# Nanobody substitutions against a Copia-like N-terminal domain

The target was a retrotransposon Copia-like N-terminal domain-containing protein from Phaseoleae.

Target sequence: MNEITPNMESYLYLHPSESSIVALVSPALDSNNYHSWSRSMITVLSAKNKVEFVNGNAPEPLKTDRMYGAWCRCNNMVVSWIVHSVSISIRQSILWMDKVEEIWSDLKSRYS

Starting nanobody, numbered sequentially along the chain: QVQLVESGGGSVQAGGSLRLSCAASGQTSSIFIIGWFRQAPGKEREGVAALLIEDGSTYYADSVKGRFTVSLDNAKNTVYLQMNSLKPEDTALYYCAAELVDYGGSSGRVRFNYWGQGTQVTVSA

Backbone model:
């Protein structure tokens, strides 16, 4: 029997109109504005039903899981949104990181 | 929905130079990041250089900064890796990899979800 509810599947849903090439927060994160940046970013991610990726509630599924592809697409979309919402110098430090949660924790550790 | 083909690998003596090419085809307008990874025998694959398509920003691993340069030829949909002052430690299989803005349901990898087959670079002492 299927235990999946619309709420769990909905955070893995990306509307066709979503674009990854946009900044979600302005001004971009720099060394001086983490707290206002992070509050705004959480607000926008919550509105897009993606806050689970930054709070640990969207763990990477097994690669054999039917939802693995959808998870990767969502993770990578949120990574793109973060990359566009941080200053160029900060992009250097997070570009090679795989997961949103890793990036989020790193930014919090360094700039909060 | 993107295919990447590397070329330009080969053997060179330490101190020499090579230029790798990565020709991209398919939905190339959707590429967000394109770059180069390498894997030496017995080691984990590592990122070498990357370019963000939208603004041309470039990023380099510390081990190659000042020696390697990544660049883009938009007219040819080709990304280059110019490798100067090569060292035996640069010997590896070099891969071009890309991450798309809109994945279109593609699966299989966290980050950099499209890869070429690799081109070998061998640097002799």
């Amino acid at each position: 029997m299927n235990e999946i509810t619309p709420n769990m599947e909905s955070y893995l849903y990306l509307h066709p109109s979503e674009s990854s090439i946009v900044a979600l927060v302005s001004p971009a994160l720099d060394s001086n504005n983490y707290h206002s940046w992070s509050r705004s970013m959480i607000t926008v991610l919550s509105a897009k039903n993606k806050v689970e990726f930054v709070n640990g509630n969207a763990p990477e599924p097994l690669k054999t899981d039917r939802m693995y592809g959808a998870w990767c697409r969502c993770n990578n979309m949120v990574v793109s949104w973060i990359v566009h919402s941080v200053s160029i110098s900060i992009r250097q430090s997070i570009l090679w990181m795989d997961k949103v949660e890793e990036i989020w924790s790193d930014l919090k550790s360094r700039y909060s | 929905q993107v295919q990447l083909v590397e070329s330009g690998g080969g053997s060179v003596q330490a101190g020499g130079s090579l230029r790798l090419s990565c020709a991209a085809s398919g939905q190339t307008s959707s590429i967000f990041i394109i770059g180069w990874f390498r894997q030496a025998p017995g080691k984990e694959r590592e990122g070498v250089a990357a370019l963000l398509i939208e603004d041309g920003s470039t990023y380099y691993a510390d081990s190659v900064k000042g020696r390697f340069t990544v660049s883009l030829d938009n007219a040819k949909n080709t990304v280059y890796l110019q490798m100067n002052s090569l060292k035996p430690e640069d010997t590896a299989l070099y891969y071009c990899a890309a991450e798309l803005v809109d994945y279109g349901g593609s699966s299989g990898r966290v980050r950099f979800n499209y890869w070429g087959q690799g081109t070998q670079v061998t640097v002799s002492a």

Every structure and outcome here was computed, and none has been confirmed by experiment.

1. The starting nanobody served as the first reference. E54D shortened a CDR2 glutamate that lay against target H84 and hydrogen-bonded to it. In predicted binding, this was neither a gain nor a loss, so the reference stayed. Aspartate kept the hydrogen bond and touched target I21, suggesting that either acid could serve H84.

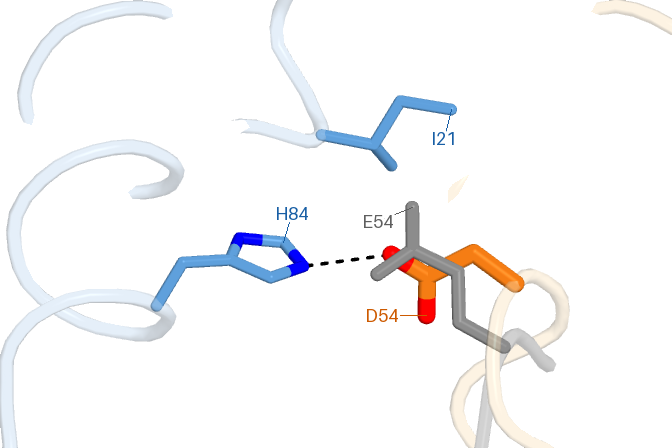
E54D beside target I21 and H84, with the old side chain gray, the new one orange and target residues blue. Only one of the repeated predictions is pictured each time, with dashes for its possible hydrogen bonds; a bond that most other predictions lack is treated as absent in the text.

2. R111G removed a CDR3 side chain that rested on target V79 and D98 and hydrogen-bonded to the backbone of L95 and M97. Binding was expected to decrease relative to the reference. The mutant could not be placed reliably on the target, probably because glycine supplies neither arginine's reach nor its side-chain hydrogen-bond donors.

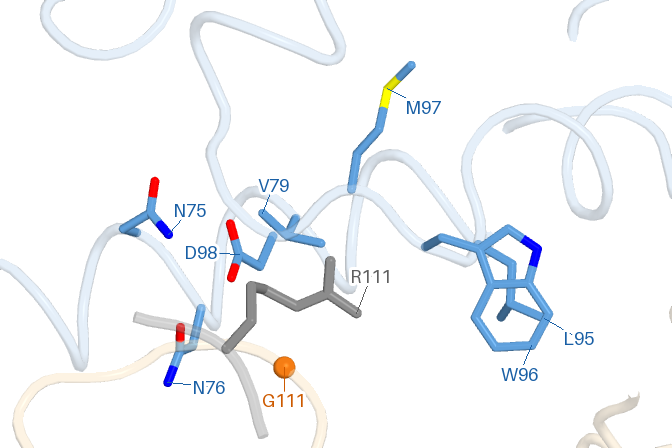
R111G with target residues including V79, L95, M97 and D98.

3. S107Y put an aromatic ring at a CDR3 position with no consistent target contact. Predicted affinity was lower than the reference's. The mutant's placement was uncertain, and no lost serine contact explains why, though the ring may have been too bulky for the loop.

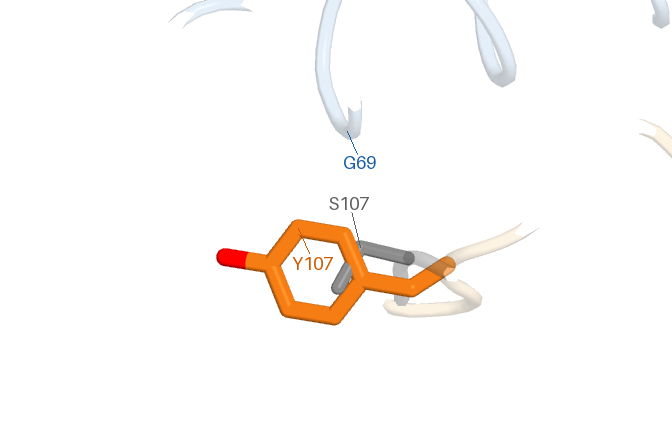
S107Y with target G69.

4. V110P replaced a CDR3 valine that sat against target W71 and D98. The mutant was predicted to bind worse than the reference, and no dependable binding mode emerged. Proline restricts the backbone and lacks an amide hydrogen, so it may have distorted this stretch of the loop.

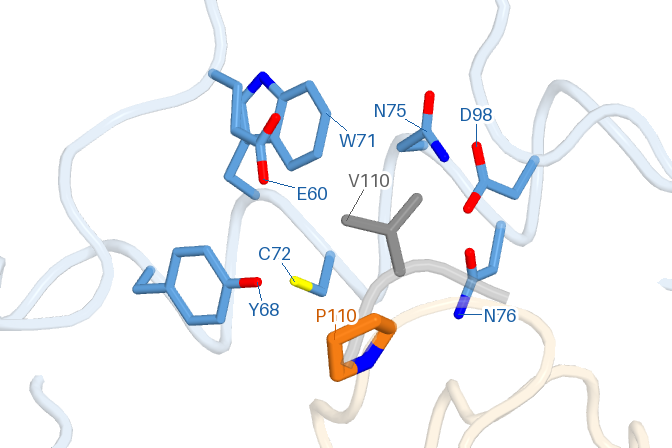
V110P with target residues including W71, N76 and D98.

5. T58Y and G104W came together. CDR2 T58 had no regular target partner, while CDR3 G104 grazed target R73. The pair was a step backward in predicted binding and left the complex poorly defined. Added bulk or the loss of glycine's flexibility could be responsible, but neither substitution was tested alone.

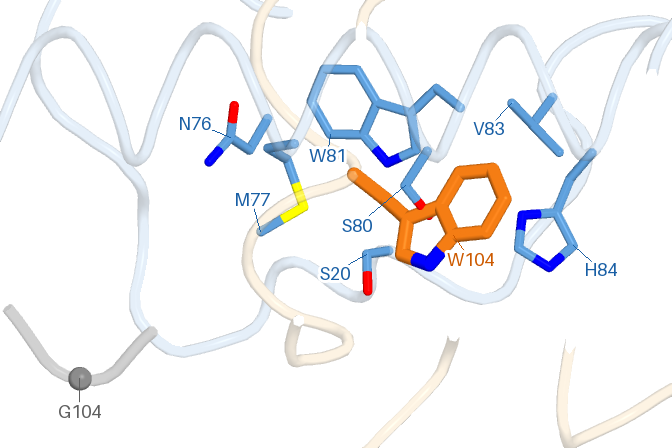
G104W laid onto the earlier design's pose, with target residues including N76, M77 and S80.

6. L52V and E54W changed two CDR2 residues, the leucine lying against target R91 and the glutamate bonded to target H84. Binding was expected to fall below the reference's, and the mutant found no convincing position. Valine has less reach and tryptophan cannot accept a hydrogen bond as a carboxylate does, so either could have contributed.

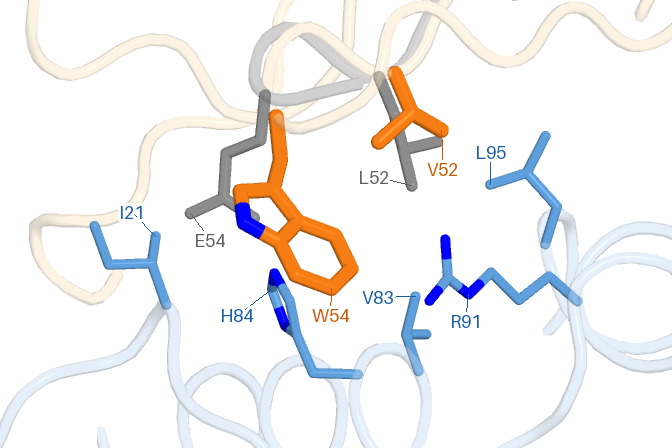
L52V and E54W with target residues including I21, H84 and R91.

7. R111L returned to the CDR3 arginine that contacted target V79 and D98 and the backbone of L95 and M97. Predicted affinity was lower than the reference's, again without a trustworthy arrangement. Since both glycine and leucine fell short, the site probably needed arginine's length and polar tip, which hydrophobic bulk could not replace.

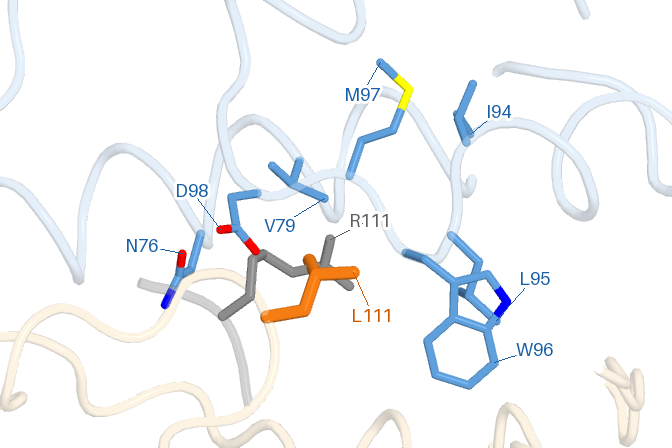
R111L laid onto the earlier design's pose, with target residues including V79, L95, M97 and D98.

8. R109Y replaced a CDR3 arginine that only brushed target Y68, C72 and N76. The mutant was predicted to bind worse than the reference, and its orientation was unresolved. Such light contacts explain little, but the positive charge may have mattered near the target's acidic D98.

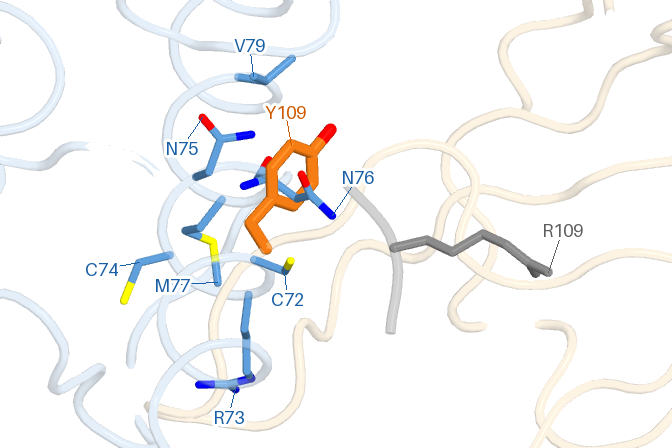
R109Y laid onto the earlier design's pose, with target residues including C72, R73 and N76.

9. E99S removed a CDR3 acid that lightly touched target N76. Predicted binding neither gained nor lost ground, and the reference was retained. Serine made no lasting contact. Nanobody R109 gained a salt bridge to target D98, D55 lost its bridge to target R91, and Y103 shifted from target R73 to C72. These changes may have cancelled out.

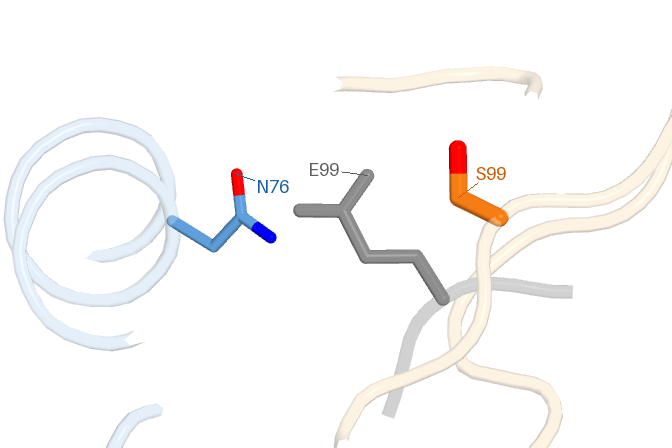
E99S with target N76.

10. D55Y replaced the CDR2 aspartate that formed a salt bridge with target R91. Binding was expected to decrease relative to the reference, and the mutant had no well-defined placement. A neutral ring cannot pair charges with arginine, and its size may have added to the cost.

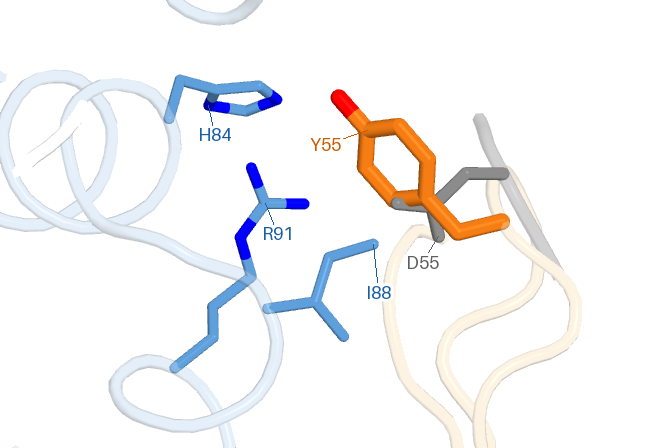
D55Y with target H84, I88 and R91.

11. D102G removed a CDR3 acid that skimmed target E18, S20 and M77. Predicted affinity was higher, and this mutant became the reference. Glycine only grazed target R73, but nanobody G108 gained a backbone hydrogen bond to target K63. Nanobody E54 stopped resting against target H84, and Y103 against target R73. Removing a negative charge near E18 may have eased repulsion, or glycine may have let the loop settle differently.

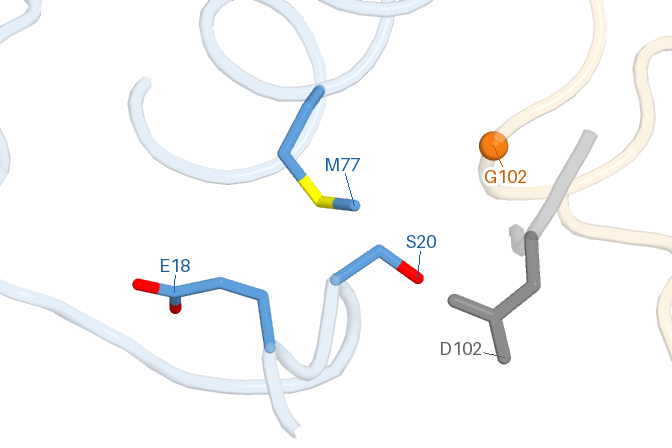
D102G with target E18, S20 and M77.

12. E54D and Y59V were combined in CDR2. In the reference, E54 touched target I21, and Y59 lay across target R91, Q92 and L95. The double mutant was predicted to bind better and became the new reference. D54 contacted I21 and H84, with a hydrogen bond to the latter, while V59 met Q92, L95 and W96. Nanobody S57 gained a hydrogen bond to R91, although F32 lost contact with target V83 and G108 lost its bond to target K63. Compact side chains may have seated CDR2 better. E54D had been neutral in an earlier background, but Y59V was never tested alone, so the credit belongs to the pair.

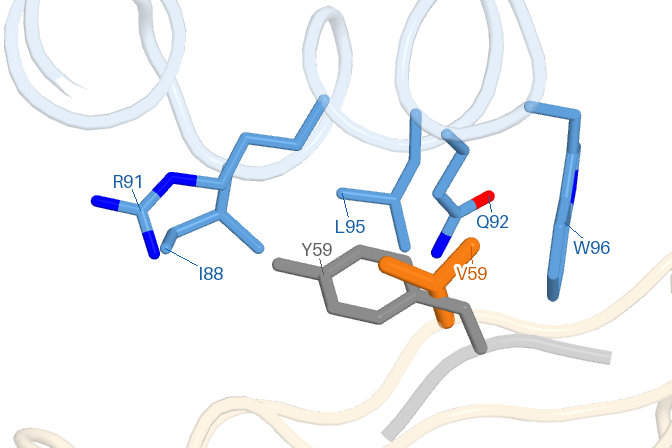
Y59V with target residues including R91, Q92, L95 and W96.

13. S107G trimmed the CDR3 serine, which still had no consistent target partner. In predicted binding it was neither a gain nor a loss, and it was not kept. Glycine made no steady contact either. Together with S107Y, this suggested that the position could spare a side chain but not accommodate a large one.

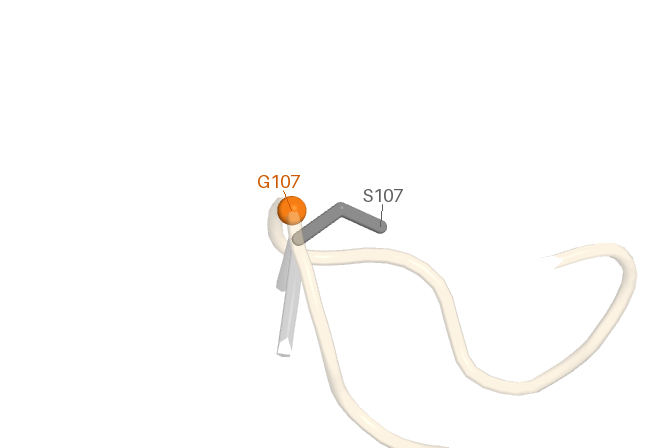
S107G, with no target residue close enough to be drawn.

14. L100V shortened a CDR3 leucine that made no sustained contact with the target. Binding was expected to increase, and the mutant became the reference. Valine also stayed clear, but neighboring V101 gained contact with target M77, and nanobody T58 formed a backbone hydrogen bond to target Q92. The benefit was probably indirect, with the smaller, branched residue adjusting how the loops sat.

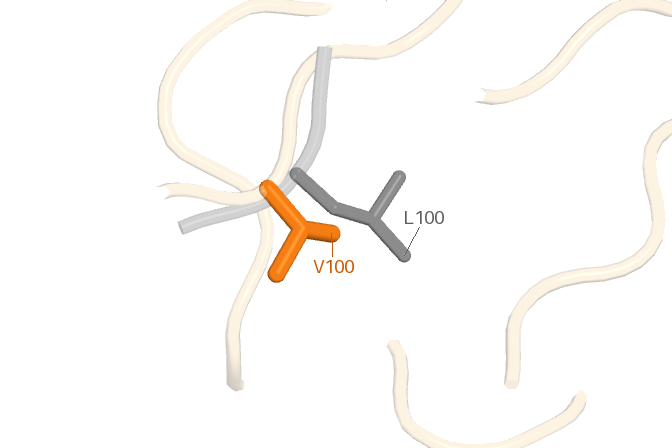
L100V, with no target residue close enough to be drawn.

15. D54Y replaced the CDR2 aspartate that touched target I21 and H84 and hydrogen-bonded to the histidine. Predicted affinity was far lower than the reference's. Tyrosine kept only the I21 contact, and nanobody T58 lost its backbone bond to target Q92. Consistent with the earlier substitutions here, an acid seemed to suit H84 much better than a large ring did.

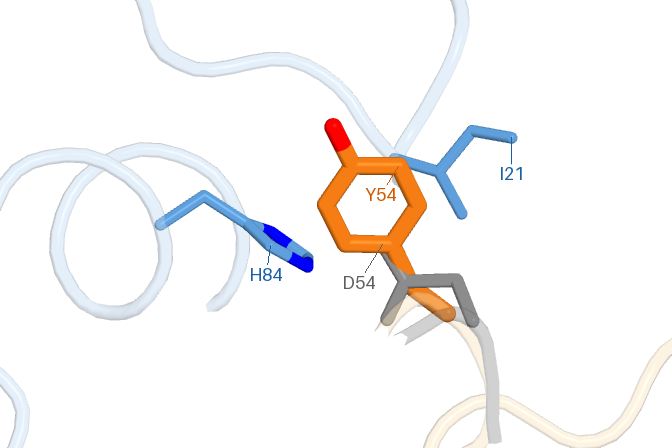
D54Y with target I21 and H84.

16. R109S shortened the CDR3 arginine, now in marginal contact with target Y68 and C72. The mutant was predicted to bind worse than the reference. Serine had no stable partner, and nanobody D54 no longer lay against target H84. With both tyrosine and serine losing out, arginine's charge or reach may have helped position the nanobody, though its direct contacts do not show how.

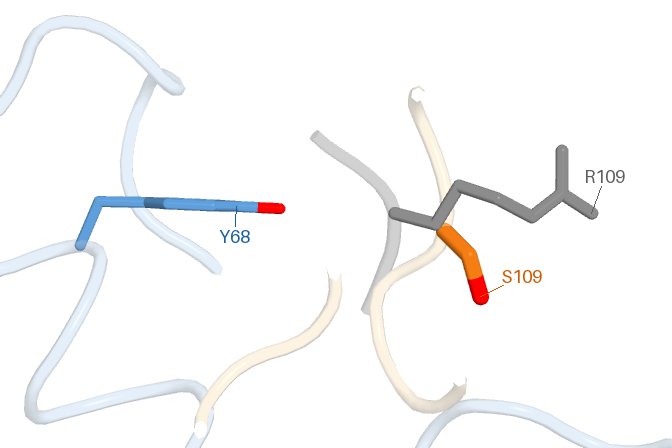
R109S with target Y68.

The best design overall came from mutant 14 and carried E54D, Y59V, L100V and D102G. It was predicted to bind far better than the starting nanobody, with a confidently modelled interface.

Final sequence: QVQLVESGGGSVQAGGSLRLSCAASGQTSSIFIIGWFRQAPGKEREGVAALLIDDGSTVYADSVKGRFTVSLDNAKNTVYLQMNSLKPEDTALYYCAAEVVGYGGSSGRVRFNYWGQGTQVTVSA

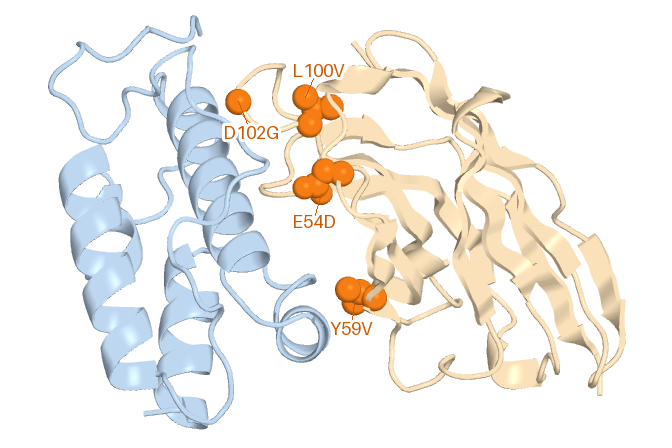
The final complex, with the target pale blue, the nanobody pale orange and side chains that differ from the start as orange spheres.

For this target, the predictions favored acids in CDR2, with nanobody D54 hydrogen-bonding to target H84 and D55 pairing with target R91. In CDR3 they favored arginine at 111, reaching the target backbone at L95 and M97, valine at 110 against target W71 and D98, and arginine at 109 despite its sparse contacts.

Hydrophobic residues carried much of the remaining modelled interface. Nanobody F37, A50, V59 and F112 gathered around target W96, I33 met target L95, L52 met target R91, F32 covered target S80, V83 and H84, and V101 touched target S20 and M77. Of these, only positions 52 and 59 were varied, and never alone.

The predicted gains all came with smaller side chains: glycine at 102, valine at 100, and aspartate at 54 together with valine at 59. The predictions argued against replacing either CDR3 arginine, putting proline at 110, or adding aromatic bulk at 54, 55 or 107. Every mutant that introduced a tyrosine or tryptophan was predicted to bind worse.